# Fitting a helical minibinder to a leucine-rich rubrerythrin surface

A protein surface strewn with leucines and interrupted by charged residues poses a chemical problem: a binder has to cover the nonpolar side chains without stranding the charges away from water or a partner. The site here belonged to a rubrerythrin diiron-binding domain-containing protein from candidate division NC10, and the design was a 74-residue minibinder.

Target sequence: MKTASPGSETEIILLAIAKEKLSFARLAAAAQACDNPKAKRLYNQLALDELKHLLTLVSLMDGLADDWLTRLDLTLPPADRPDTLPQTEEAILRSTTEEEELSKNFFGCLAQEVDRGELLDLLQTLRAEEEDHRTRLRSLLYGLEADRPVVAKWLRSIRRMIPAAHLH

Starting binder sequence: SEKESIRQLLHLMVRYVHSDSVEERARIARQVEAKIAEMEAAGITHPVFLDLKSIFYIRFDRALAEEAIEAAEA

This is the structural model for those sequences.
């Protein structure tokens, strides 16, 4: 998709809805699989955020397409533990953190296809909220005290090199 | 119409998820519940309606109960 038009914006919203449904399913599955109460609460909070995003996206679609009801599929995937969920709680948390970064990049890519307006503002908000999700998950993974000294300006060479090597 | 009813339910649910206070959220929740009951009484079975109802009763209520527990522990 290049330059947004009303039909193009409808397709972008449908892609964002599909992404939010998948993100909800993964977070709900993580919450169900998790015994650690702090992690379980965080997963549930993030899953709620994804539902808020979903409803907000749907509300924009009402303004763009006359046939929006026939285009919508709001069936949420089951919160059962999928076969692809990692075996340990730490691995689940690490994988979930990585998925949030992918979601951030996804909304960033969608935002590049929209010129201006309410949809662009929402996509930028979604991108920023996915980064907040990633930060909160990562802080939980490593603990606030252990994580903060590592990210200070006295940067370990590995972390400095990793951002440069993984970003484009 | 069915489409208009679904639109109205959607807008109530958007207000619900963005509400700022426990009191406001509770007030809007009663409006959502009343709208769902009205649509059920009208015999509406549209898949989007059923999905919105499921989201409200199964997903939001559970998540908001978790928030209440966390707030009480503070």

All structures, and the effects of all substitutions, were computed rather than measured. Each mutant was built on and compared with the baseline, the best design up to that point.

## M13L+D51T

For the M13L+D51T mutant, predicted binding was worse. In binder helix 1, M13 had rested against target L55, which leucine only grazed. In helix 3, T51 still met target L74 but lacked the aspartate's hydrogen bond to the target T75 backbone. Binder L52 and I55 also lost their hold on target L74 and L76, suggesting a looser fit along that loop.

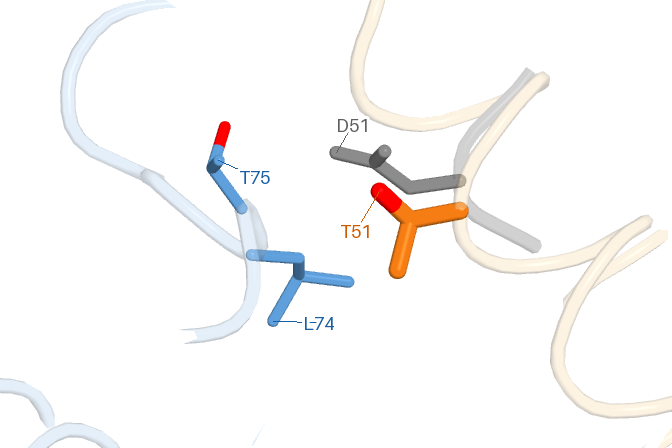
D51T beside target L74 and T75, with the old side chain gray, the new one orange and target residues blue. Dashes in these pictures mark polar contacts in a single prediction; a bond that most other predictions lack is treated as absent in the text.

## V48T+D51L

The V48T+D51L mutant was predicted to engage the target far less strongly than the baseline did. It could not be placed reliably, so its contacts were unknown. Threonine added a hydroxyl where binder V48 had met target L69, and leucine removed the carboxylate that had bonded to the target T75 backbone. Either could have been costly.

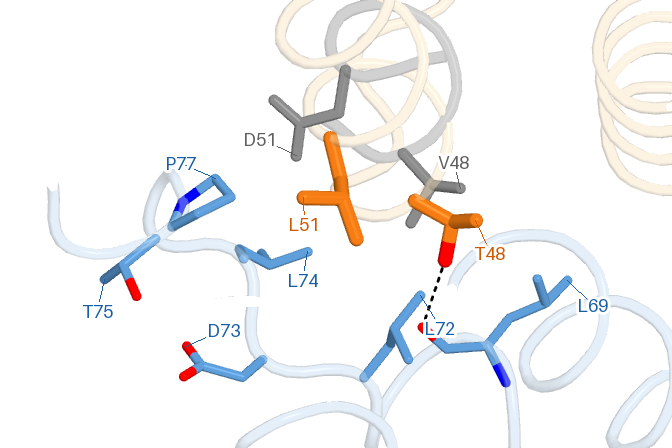
V48T+D51L near target L69, L72, D73, L74 and T75.

## K3E+V48I

Relative to the baseline, K3E+V48I was predicted to bind better, and both substitutions were carried forward. Binder V48 had reached only target L69, whereas the larger isoleucine also reached L72 and L74, plausibly filling a nonpolar space. At binder position 3, glutamate traded a hydrogen bond to the target D66 backbone for one to target W68, despite sitting near the like charge of target D62. Binder D51 lost its bond to target T75, which thus appeared dispensable. Neither substitution could be credited alone.

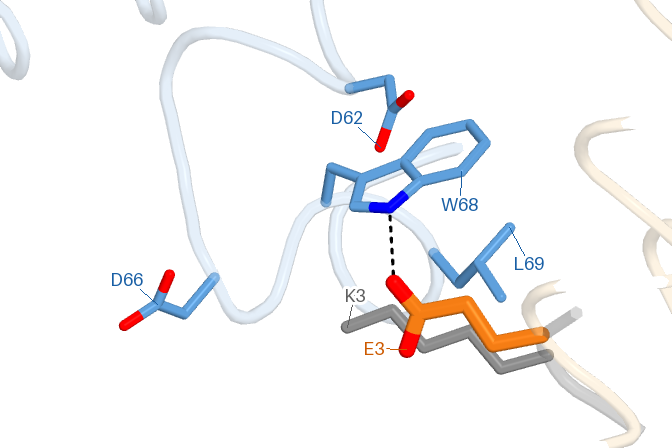
K3E among target D62, D66, W68 and L69.

## S5A+H46S

S5A+H46S amounted to a downgrade in predicted binding. Binder position 5 made no stable target contact in either form, and H46, in a binder loop, had merely brushed target L69 before serine lost even that. These contacts did little to explain the result.

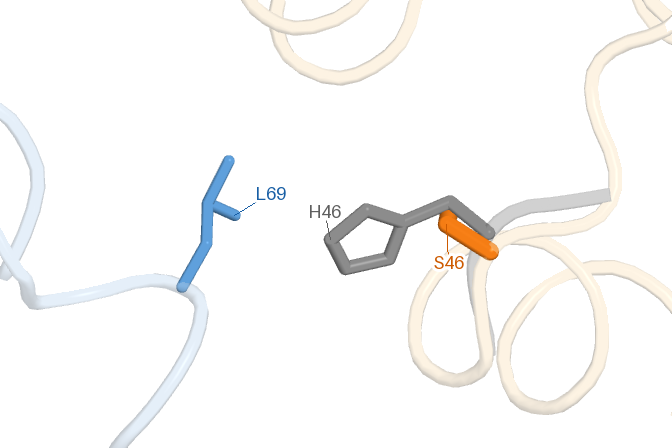
H46S near target L69.

## H46A+I48N

With H46A+I48N, the modelled interface was weaker. Binder N48 formed a hydrogen bond to the target L69 backbone but gave up the isoleucine's packing against target L69, L72 and L74. A polar amide was probably a poor exchange among these leucines, although alanine also removed the light touch of binder H46.

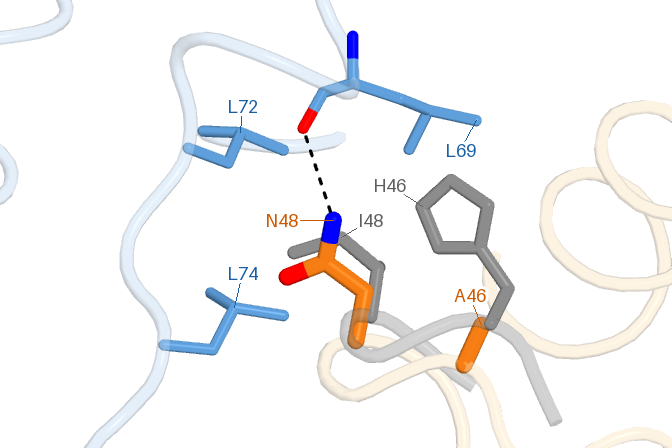
H46A+I48N beside target L69, L72 and L74.

## E3I+D51W

The E3I+D51W mutant was expected to hold the target far less tightly than the baseline, and no dependable arrangement emerged. Isoleucine could not supply the hydrogen bond from binder E3 to target W68, while tryptophan may have been too bulky where binder D51 had lain against target L74.

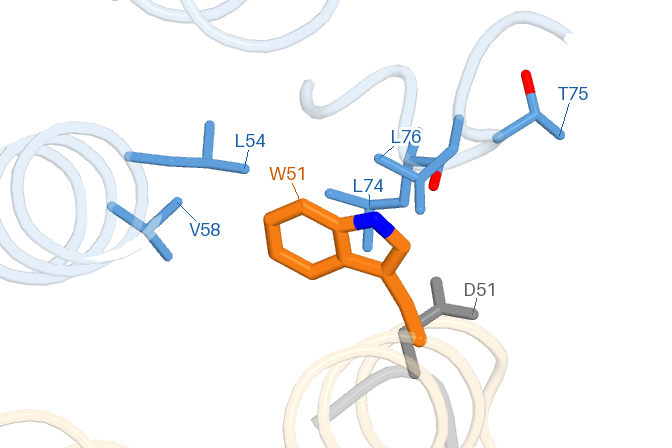
D51W with target L54, V58, L74, T75 and L76.

## L52K+E70R

Compared with the baseline, L52K+E70R was predicted to bind far worse, with its placement uncertain. Binder L52 had lain against target L74, so lysine probably brought a charge into nonpolar surroundings. Binder E70 had no stable target contact in this baseline, but its charge reversal may also have mattered.

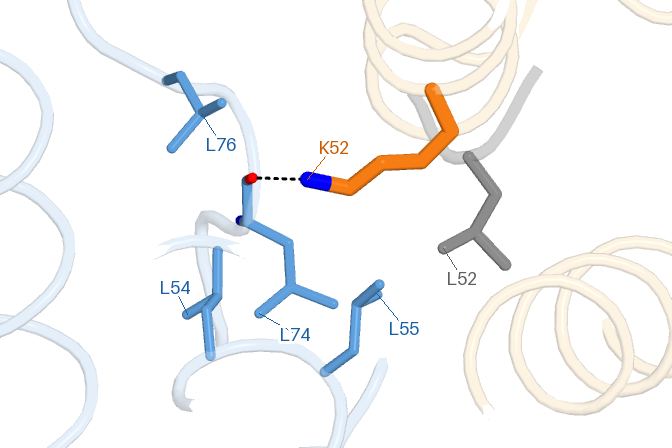
L52K with target L54, L55, L74 and L76.

## L10A+I48L

L10A+I48L was a large downgrade in computed binding. Binder L10 had nestled against target V58, S59 and W68, and the short alanine lost them all. Leucine at binder position 48 kept target L69 and L74 but missed L72. Gains elsewhere, including binder E66 against target N44, apparently could not offset the lost packing.

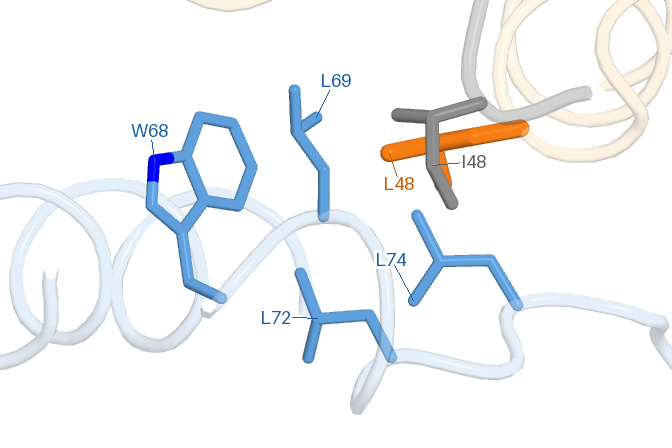
I48L beside target W68, L69, L72 and L74.

## I55V+L64M

For I55V+L64M, the predicted interface was poorer. Binder L64 had leaned on target L48, whereas the more flexible methionine found no lasting partner. Binder position 55 touched the target only lightly before and after, so the clearer contact loss was at 64, though its effect was not isolated.

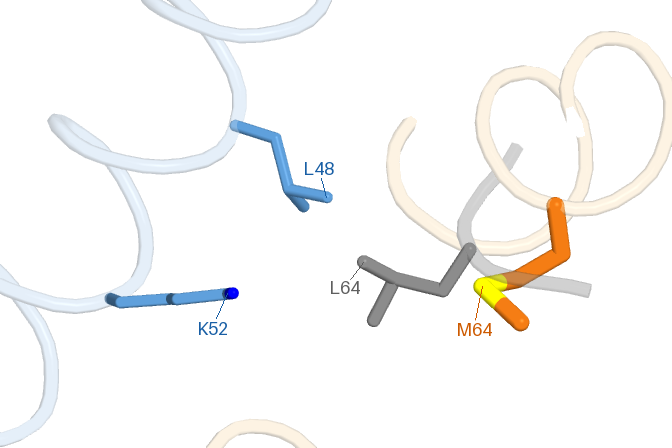
L64M near target L48 and K52.

## V17A+R59Y

The V17A+R59Y mutant was predicted to engage the target more strongly and became the baseline. Binder Y59 kept the arginine's contacts with target F24 and L51 and added L76; an aromatic ring plausibly suited this nonpolar patch better than a charge. Binder A17 still met target K52. Its smaller size may have let helix 1 settle, since binder H18 now reached target K52 and binder L10 reached target L55.

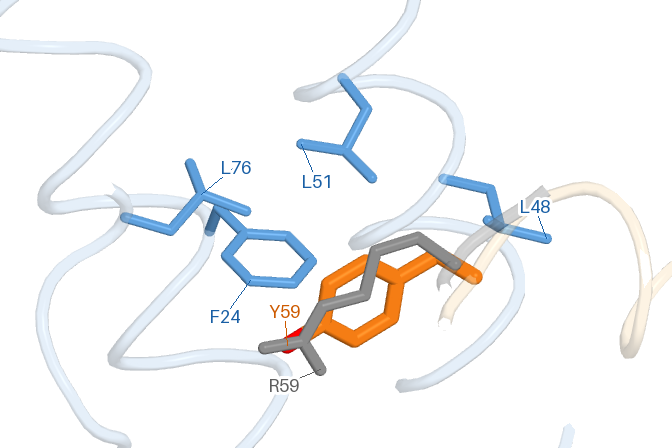
R59Y among target F24, L48, L51 and L76.

## Y57R+F60R

Relative to the baseline, Y57R+F60R was expected to bind better, and the pair was kept. Direct contacts did not explain this: binder F60 had covered target L48, L51 and L55, and neither arginine engaged the target steadily.

The neighbours changed, however. Binder I58 gained target F24, binder R62 formed a hydrogen bond to target N44, and binder Y59 exchanged target F24 and L76 for L48. Helix 3 may have found a better seat, even as binder L10 lost target L55.

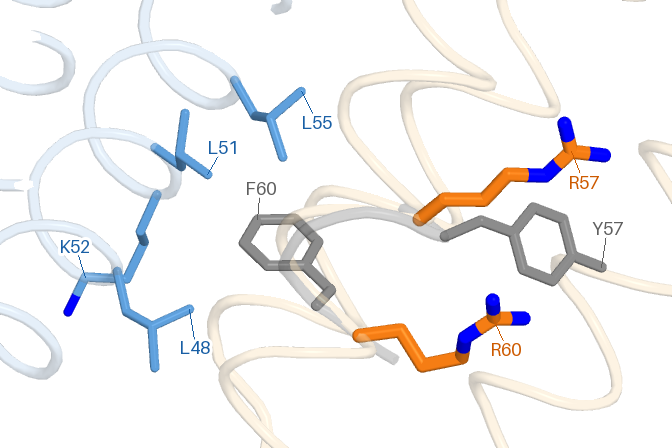
Y57R+F60R with target L48, L51, K52 and L55.

## L10Y+I58S

L10Y+I58S brought a steep drop in predicted binding. Binder Y10 retained the leucine's partners and added a hydrogen bond to target D62, so its contacts showed no obvious defect. Binder S58 only skimmed target F24, against which isoleucine had packed. Losing that nonpolar cover, or accommodating the larger tyrosine, may have outweighed the new bond.

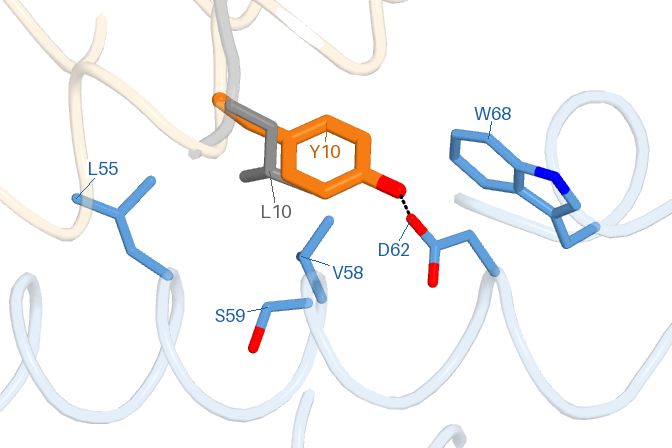
L10Y among target L55, V58, S59, D62 and W68.

## I55L+R62Y

For I55L+R62Y, predicted binding was about the same, and the baseline stayed. Leucine at binder position 55 kept target L76 and added target L54 and L55. Binder Y62 spread over target F24, N44, A47 and L48 but lacked the arginine's hydrogen bond to N44. Binder I48 lost target L74 and binder I58 lost target F24, so gains and losses may have cancelled.

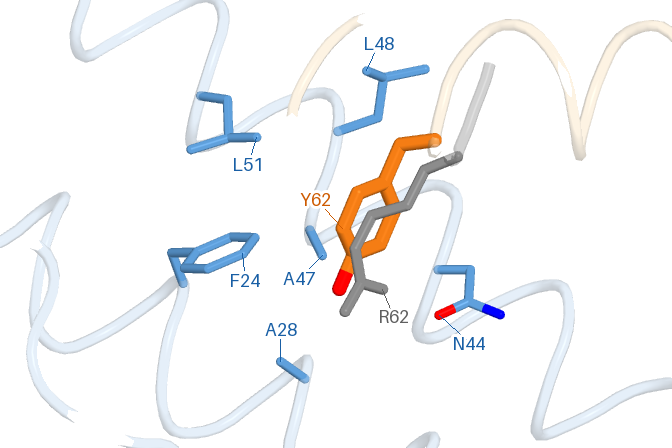
R62Y beside target F24, A28, N44, A47 and L48.

## E66D+E70D

The E66D+E70D mutant was computed to engage the target about as strongly as the baseline and was not kept. At binder position 66, the shorter acid preserved the salt bridge to target R41 and the hydrogen bond to target Q45. Binder D70 also paired with R41, which glutamate had only grazed. That arginine already had acidic partners, so another perhaps added little.

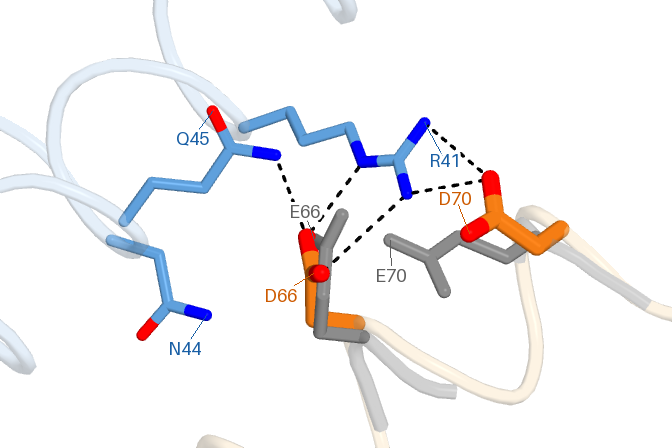
E66D+E70D near target R41, N44 and Q45.

## M13K+E73I

Against the baseline, M13K+E73I was predicted to bind far worse, and its position on the target was unresolved. Lysine put a charge where binder M13 had met target L55, while isoleucine removed the acid through which binder E73 had paired with target R41. Either mismatch could have accounted for the fall.

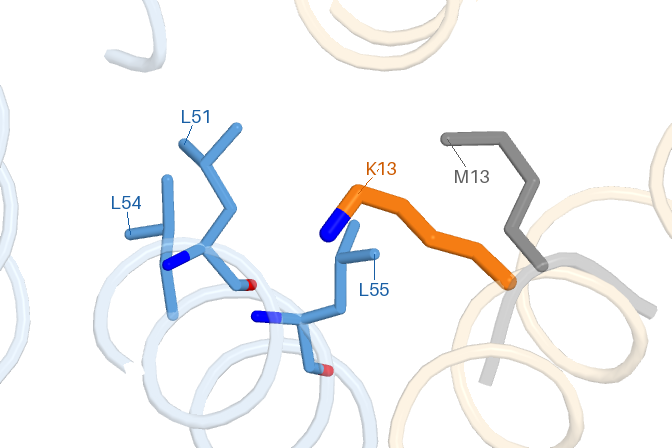
M13K laid onto the earlier design's pose, beside target L51, L54 and L55.

## The design with K3E+V17A+V48I+Y57R+R59Y+F60R

The best design combined K3E+V48I, V17A+R59Y and Y57R+F60R. It was predicted to bind far better than the starting binder, with a confidently modelled interface.

Final binder sequence: SEEESIRQLLHLMVRYAHSDSVEERARIARQVEAKIAEMEAAGITHPIFLDLKSIFRIYRDRALAEEAIEAAEA

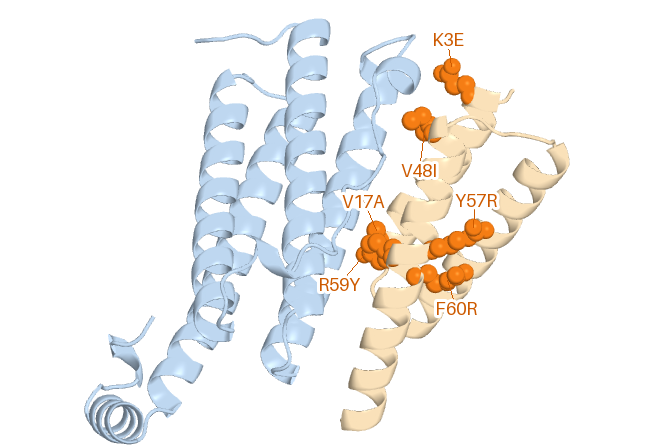
The whole final complex, with the target pale blue, the binder pale orange and side chains that differ from the start as orange spheres.

## What this target wanted from a binder

The predictions favored nonpolar side chains along the target's hydrophobic surface. In helix 1, binder L10 met target V58 and W68, while binder M13 and V14 covered target L55. In helix 3, binder I48, L52 and I55 lined the target leucines from L69 to L76, with isoleucine reaching furthest among the residues modelled at 48. Binder I58 and the aromatic Y59 covered target F24, L48 and L51.

Around this core, the favored design paired polar groups: binder E3 with target W68, binder R7 with target D62, binder H18 with target T56, binder R62 with target N44, and the binder acids at 66 and 73 with target R41.

Because substitutions came in pairs, the cautions remained inferences. The predictions argued against lysine at binder positions 13 and 52, polar residues at 48 and 58, a much smaller or larger residue at 10, and replacing binder H46 or D51. They did not favor extra hydrogen bonds gained at the expense of nonpolar packing.